Side-chain replacements in a minibinder against a DUF3077 protein

The target was a DUF3077 domain-containing protein from Gammaproteobacteria.

Target sequence: MTNPANYKAVAKSIEETLFTIGLLSDVLLNNGGYKGEPGDVDNPAQINDLNESGIQKAIKLLAEAAHSDFCRMATDLEIPE

Starting binder: SISELVREYISISGMLMEFVEDMQKNKKKSINAKEIVILLQILTDLLRKIFIKFIKEFEEKEEK

Structure prediction before any mutation:
Amino acid sequence: MTNPANYKAVAKSIEETLFTIGLLSDVLLNNGGYKGEPGDVDNPAQINDLNESGIQKAIKLLAEAAHSDFCRMATDLEIPE
Amino acid sequence: SISELVREYISISGMLMEFVEDMQKNKKKSINAKEIVILLQILTDLLRKIFIKFIKEFEEKEEK
Repeated sequence: MTNPANYKAVAKSIEETLFTIGLLSDVLLNNGGYKGEPGDVDNPAQINDLNESGIQKAIKLLAEAAHSDFCRMATDLEIPE
Repeated sequence: SISELVREYISISGMLMEFVEDMQKNKKKSINAKEIVILLQILTDLLRKIFIKFIKEFEEKEEK
């Protein structure tokens, strides 16, 4: 059984990962002309298709990492003594 | 209980990953990105609740 300081570091890392996904999602939402988003004249295209794909891939990798890290932490939490 | 919160987190995290996967395959990407932001808020709240409960239980064990 690990001490709370170790879980604090892991939980903080997961929270930062989730926050980063949010920042990247906001970039996609603010990109006017984001494929499939018609009529967004107040939010013009700011990134190209390659940048968009890269951001989507990063979100996927971060979501997978956060899920994996949480599951590992949760296994330790469900075996407290 | 921590177990109930953990199961909720895992379920919501699974939904997040489904929207991320769908976003890569789907032309309605802005809708999926909005859902991702909402799910992230839920996950963050669950994570904080789980950690708070863990600290309280650890402190109770330490006092024994």

All structures and effects on binding described here were computed, not measured.

The first step put asparagine in place of Ser13 on the binder's first helix and glutamine in place of Phe58 on its second. Computed binding went down, so the starting design remained the incumbent. Asparagine kept serine's hydrogen bond to target His67, but glutamine gave up the ring's packing against target Pro4, a plausible cost.

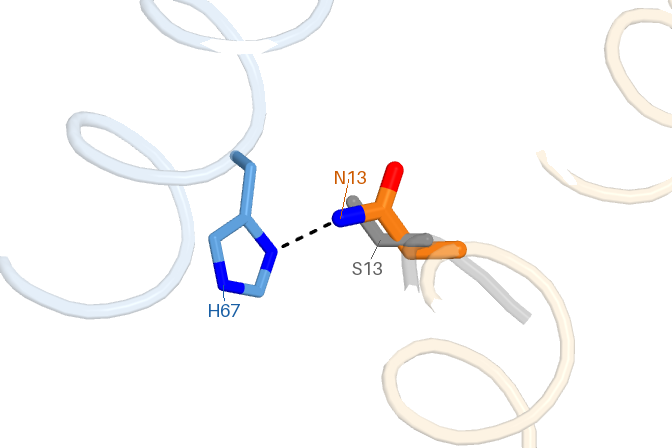
Asparagine (orange) in place of Ser13 (gray), beside target His67 (blue). Throughout, dashed lines are the polar contacts of just the one model drawn; the description keeps to bonds found in a majority of the models.

Next came phenylalanine in place of Tyr9 on the first helix and lysine in place of Ile55 on the second. The design ranked far lower. Either ring lay against target Phe70, whereas lysine lost isoleucine's contact with target Pro4, a nonpolar surface that may suit a charge poorly.

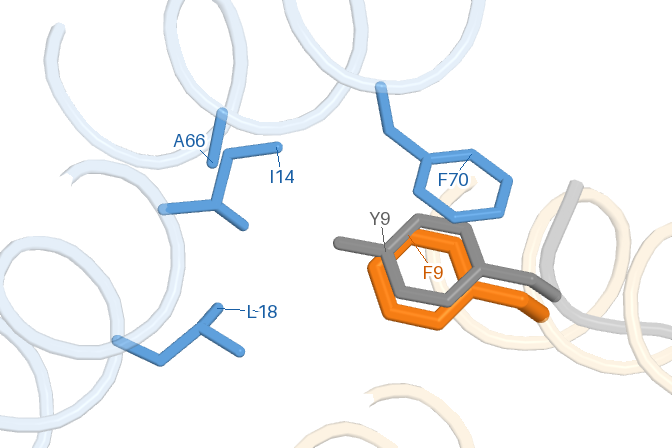
Phenylalanine in place of Tyr9, with target Ile14, Leu18, Ala66 and Phe70.

With asparagine in place of Ser13 and isoleucine in place of Ser30 on the second helix, the predicted effect was positive. The bond to target His67 persisted, and isoleucine settled against target Gly33 and Tyr34, probably burying surface that serine had only grazed. Binder Gln24 also gained a hydrogen bond to the backbone of target Gln56. Both replacements entered the incumbent.

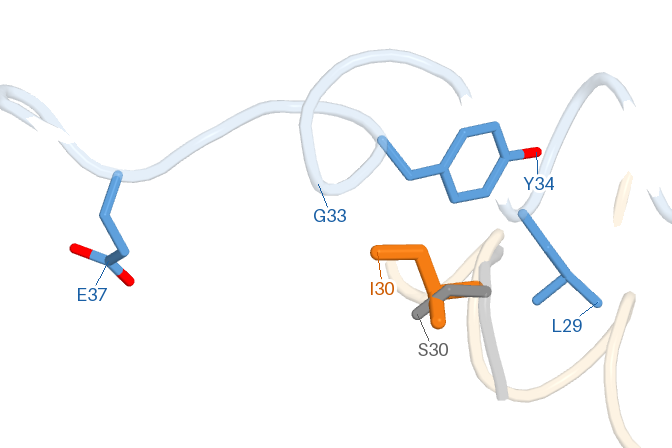
Isoleucine in place of Ser30, with target Leu29, Gly33 and Tyr34.

Phenylalanine in place of Tyr9 was then paired with lysine in place of Leu47, midway along the second helix. The modelled interface deteriorated sharply. Lysine stayed beside target Glu15 but lost leucine's contacts with target Ile14 and Phe70, which presumably prefer a hydrophobic neighbour. The phenylalanine added target Leu18, while binder Asn13 parted from target His67.

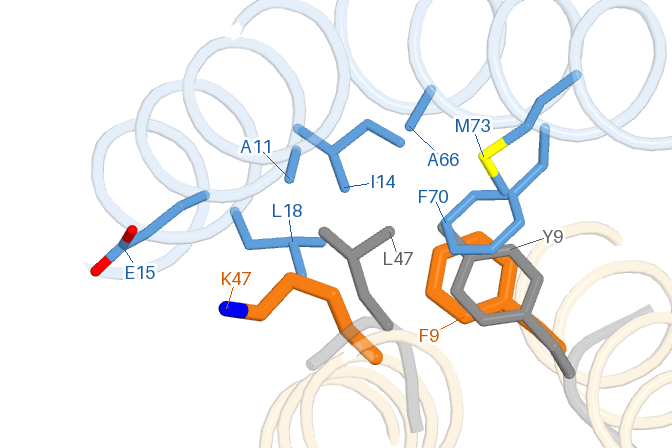
Lysine in place of Leu47 and phenylalanine in place of Tyr9, with target Ile14, Glu15, Leu18 and Phe70.

Aspartate in place of Asn13, with glycine in place of Ala33 on the second helix, was predicted to impair binding. Aspartate still bonded to target His67, but glycine, which has no side chain and tends to loosen helices, hardly reached target Leu29. The salt bridge from binder Glu21 to target Lys60 also disappeared.

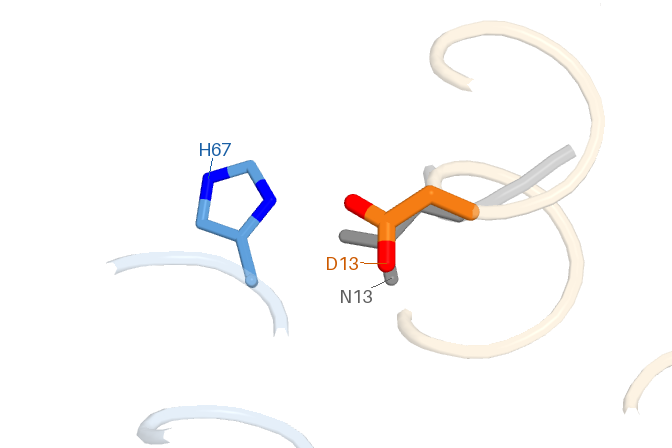
Aspartate in place of Asn13, beside target His67.

The next step put leucine in place of Asn13 and valine in place of Phe51 on the second helix. Computed binding went down steeply. Leucine could not hydrogen-bond to target His67. The ring had spanned target Pro4, Tyr7, Lys8, Ala11 and Met73, whereas the smaller valine met only target Ala11 and Glu15, and the binder shifted position.

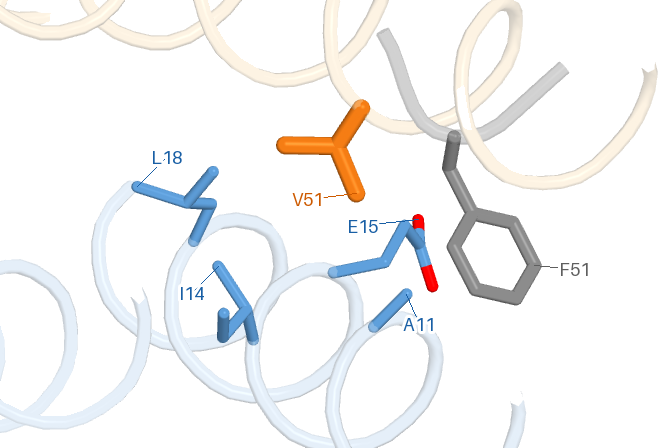
Valine in place of Phe51, with the old binder overlaid on the new pose, near target Ala11 and Glu15.

Histidine in place of Phe54 and lysine in place of Phe58, both late in the second helix, ranked lower. Histidine kept target Leu77 but traded target Pro4 and Glu78 for Tyr7. Lysine retained almost none of the packing along target Met1 through Pro4. These more polar side chains seemed to cover the target's N-terminal end poorly.

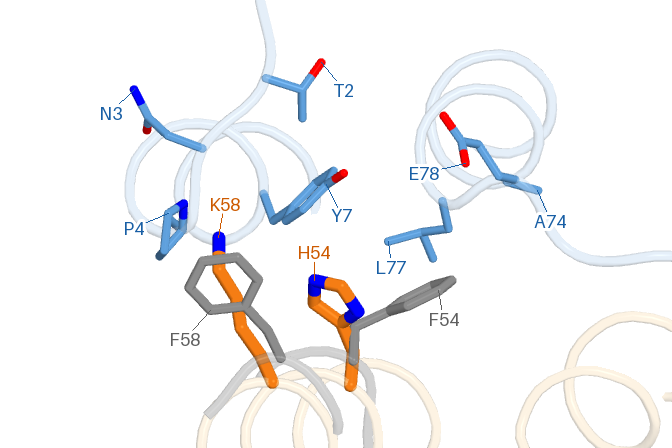
Histidine in place of Phe54 and lysine in place of Phe58, with target Pro4, Tyr7 and Leu77.

For glutamate in place of Met17 on the first helix and tryptophan in place of Phe51, the predicted effect was negative. Glutamate abandoned methionine's contacts with target Ala63 and Glu64, perhaps repelled by the latter. Tryptophan, despite its size, missed target Ala11 and Met73, which phenylalanine had reached.

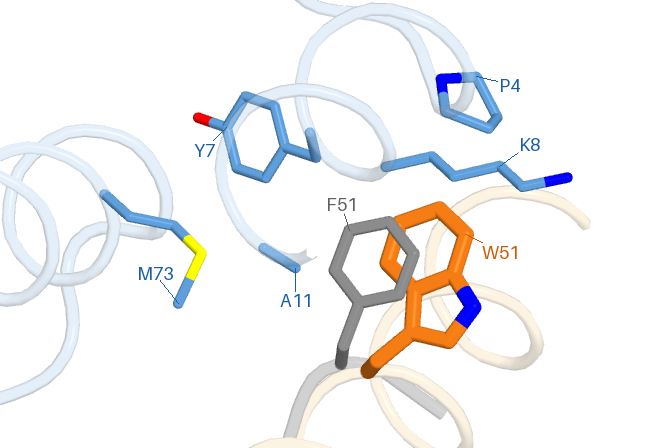
Tryptophan in place of Phe51, with target Pro4, Tyr7, Lys8, Ala11 and Met73.

Glutamine in place of Glu21 on the first helix and proline in place of Leu40 on the second left computed binding about the same, and neither was kept. Glutamine shed both the salt bridge to target Lys60 and a like-charge encounter with target Glu64. Proline held target Ile21 but lost Leu18. New packing elsewhere, including binder Ile10 on target Cys71, may have compensated.

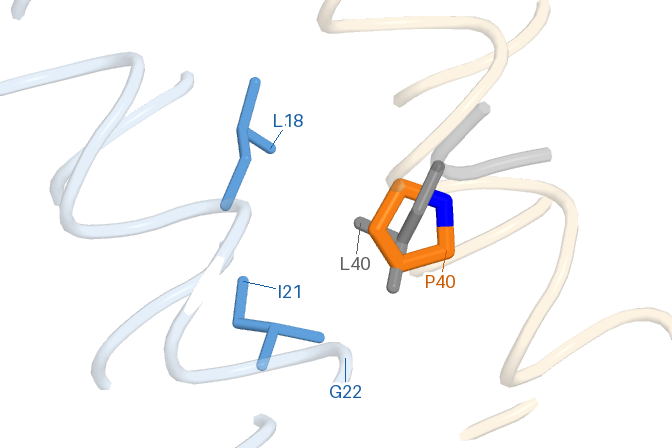
Proline in place of Leu40, with target Leu18, Ile21 and Gly22.

With methionine in place of Gln24 on the first helix and valine in place of Ile50 on the second, the modelled interface deteriorated. Methionine added contact with target Lys57 but could not donate glutamine's hydrogen bond to the backbone of target Gln56. Valine, a carbon smaller than isoleucine, only brushed target Phe70.

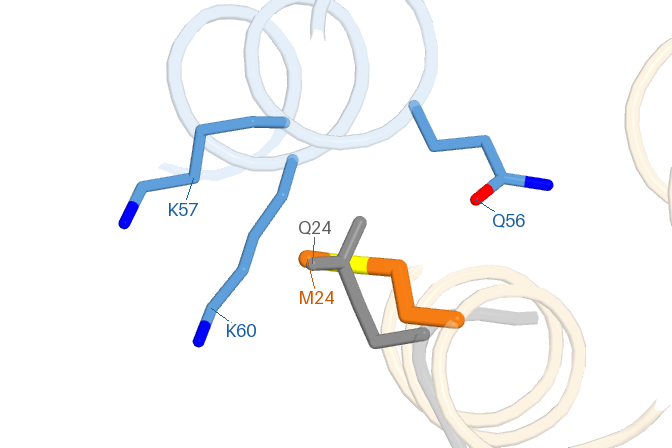
Methionine in place of Gln24, with target Gln56, Lys57 and Lys60.

Histidine in place of Val20 on the first helix came with methionine in place of Leu40. This pair ranked much lower. Histidine left target Ile59 for Gln56 and Lys57, while methionine kept leucine's partners and added target Gly22. The binder's polar links to target His67 and Lys60 broke, possibly because the bulkier histidine disturbed its helix's fit.

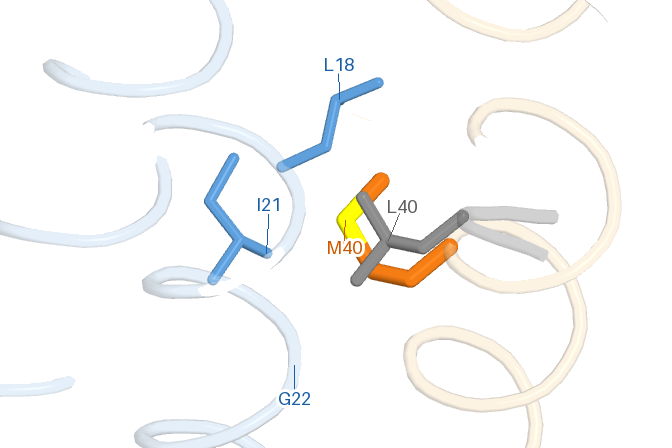
Methionine in place of Leu40, with target Leu18, Ile21 and Gly22.

Leucine in place of Ile30 and lysine in place of Arg48, both on the second helix, had a strongly negative predicted effect. Leucine preserved the packing on target Gly33 and Tyr34, but lysine did not reproduce arginine's salt bridge to target Glu15. Keeping a charge did not guarantee keeping its interaction.

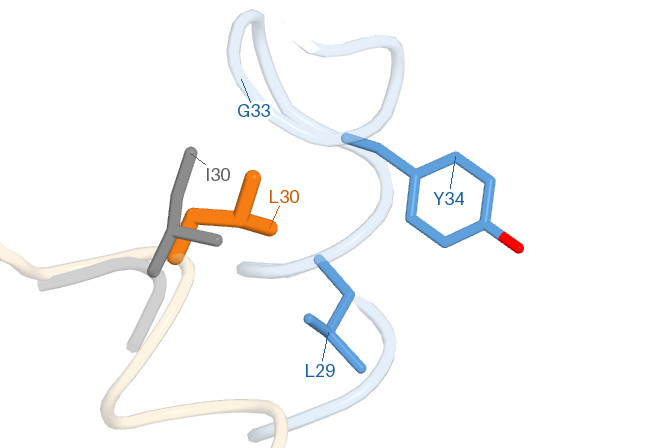
Leucine in place of Ile30, with target Leu29, Gly33 and Tyr34.

Another step combined tyrosine in place of Ala33 with lysine in place of Arg48, and computed binding went down. Here lysine did bridge to target Glu15. Tyrosine reached beyond target Leu29 to Ser25 and Leu28 and bonded to target Gln56. It may have crowded its neighbours, since binder Met23 lost target Leu28 and binder Gln24 lost its hydrogen bond.

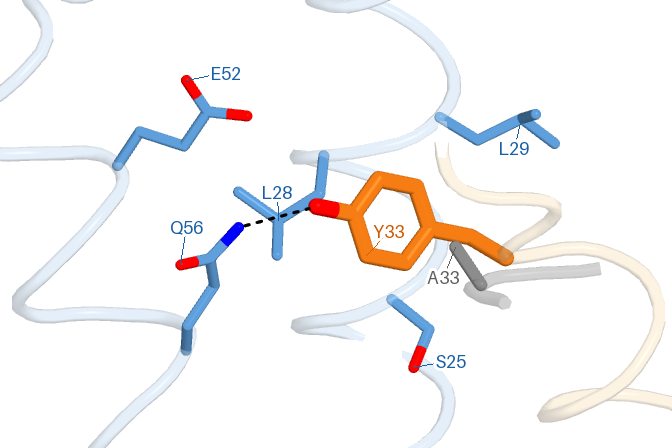
Tyrosine in place of Ala33, with target Ser25, Leu28, Leu29 and Gln56.

On the first helix, glutamine in place of Glu21 and phenylalanine in place of Met23 were predicted to impair binding severely. Phenylalanine met the same target residues as methionine, Leu28, Gln56 and Ile59. The salt bridge to target Lys60 and binder Gln24's hydrogen bond vanished, but both had also gone in the neutral step containing Gln21, so these losses did not explain the size of the drop.

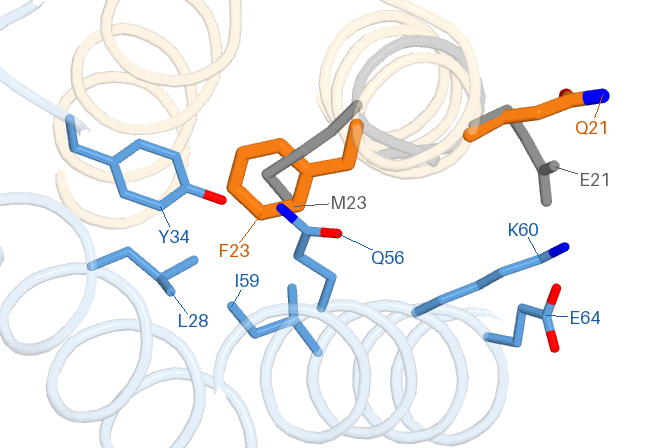
Phenylalanine in place of Met23 and glutamine in place of Glu21, with target Leu28, Gln56, Ile59 and Lys60.

Methionine in place of Ile30 and alanine in place of Arg48 ranked far lower. The binder could not be placed reliably, leaving the fate of its packing on target Gly33 and Tyr34 unknown. Alanine, however, could not have supplied arginine's salt bridge to target Glu15.

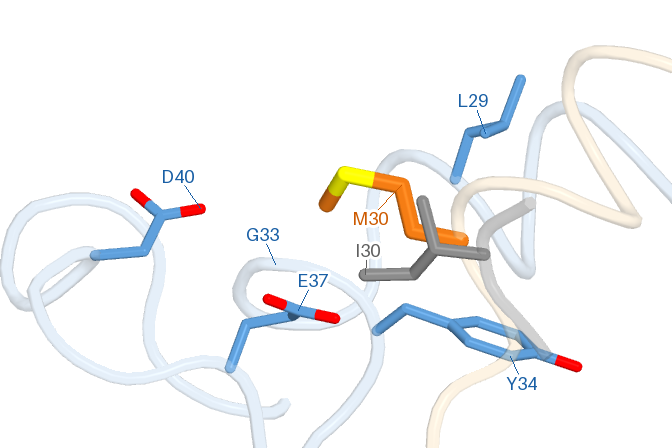
Methionine in place of Ile30, with target Leu29, Gly33 and Tyr34.

With isoleucine in place of Ala33 and tryptophan in place of Phe54, the modelled interface improved. Isoleucine kept target Leu29 and added Ser25 and Tyr34. Tryptophan retained target Pro4, Leu77 and Glu78, extended to Met73 and Ala74, and hydrogen-bonded to target Glu78, as did binder Ser3. Both larger side chains plausibly filled spare room, and they joined the incumbent together.

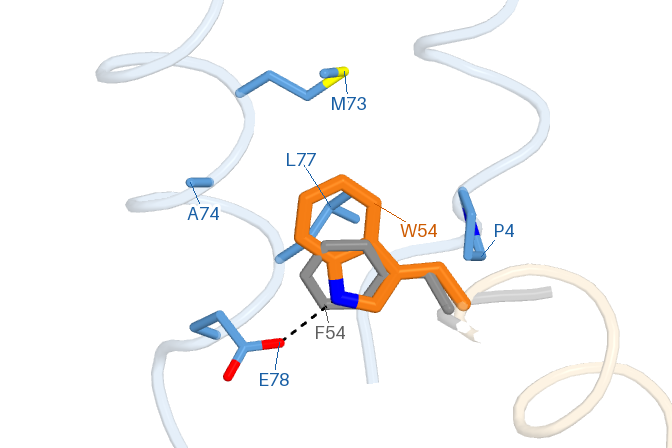
Tryptophan in place of Phe54, with target Pro4, Met73, Ala74, Leu77 and Glu78.

Tyrosine in place of Lys29 in the binder's loop and arginine in place of Thr44 on the second helix ranked about level with the incumbent, which stayed. The old residues had made only glancing contact. Tyrosine lay on target Leu28 and bonded to target Glu52, and arginine formed a salt bridge with target Glu15. The cost of stripping water from these polar groups may have cancelled the gains.

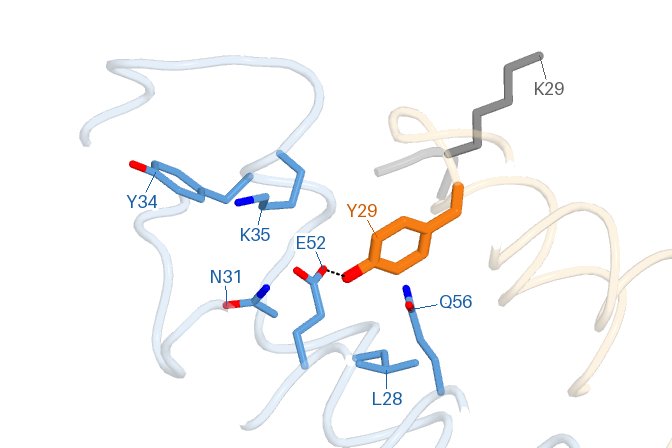
Tyrosine in place of Lys29, with target Leu28, Tyr34 and Glu52.

When tyrosine in place of Lys29 accompanied glutamine in place of Phe58, computed binding went down sharply. Tyrosine again engaged target Leu28 and Glu52, but glutamine let go of target Met1, Asn3 and Pro4, and binder Phe51 lost target Pro4 and Met73. Comparison with the preceding step suggested that removing the ring was the costly part.

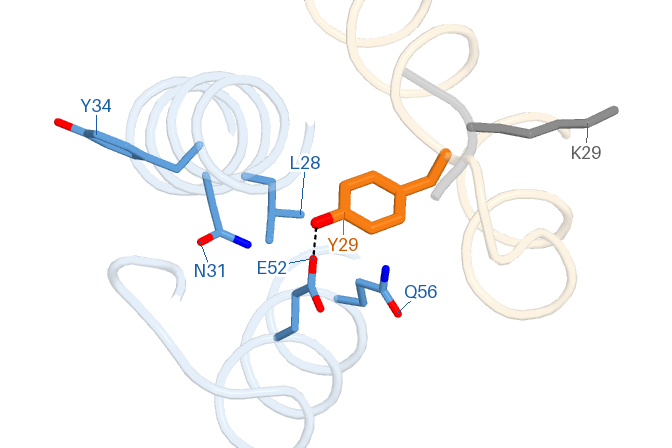
Tyrosine in place of Lys29, with target Leu28, Asn31 and Glu52.

Glutamine in place of Ile2, early in the first helix, was tried with histidine in place of Phe58. The predicted effect was strongly negative. Glutamine rested on target Ile79, where isoleucine had only skimmed target Glu78. Histidine, aromatic but smaller and more polar than phenylalanine, found no lasting partner, and binder Phe51 and Trp54 each lost some packing.

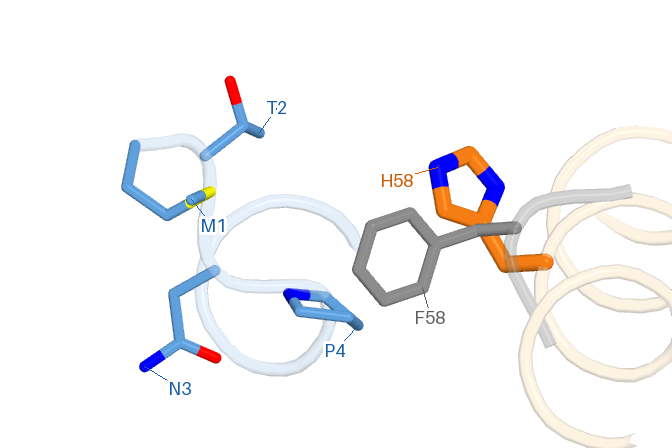
Histidine in place of Phe58, with target Met1, Thr2, Asn3 and Pro4.

The best design carried Asn13, Ile30, Ile33 and Trp54. It ranked far higher than the start, and its interface was predicted with confidence.

Final binder: SISELVREYISINGMLMEFVEDMQKNKKKIINIKEIVILLQILTDLLRKIFIKWIKEFEEKEEK

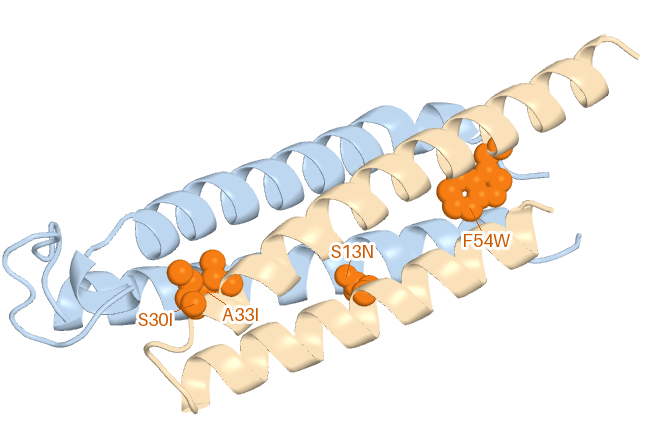
The final complex, with the target pale blue, the binder pale orange and the side chains changed from the start as orange spheres.

The predictions favored large hydrophobic side chains around target Pro4, supplied by binder Phe51, Trp54, Ile55 and Phe58. They also favored binder Leu47 and Ile50 against target Phe70, and isoleucines at binder positions 30 and 33 beside target Leu29. The preferred polar links ran from binder Asn13 to target His67, binder Gln24 to the backbone of target Gln56, binder Arg48 to target Glu15, and binder Trp54 to target Glu78.

Because replacements came in pairs, preferences at single positions remained inferences. On the binder, the predictions argued against polar or charged residues at positions 47, 55 and 58, against shrinking or enlarging Phe51, and against giving up Arg48. Added bulk fared best as Ile33 with Trp54, whereas designs with rings at positions 20, 23 or 33 ranked lower.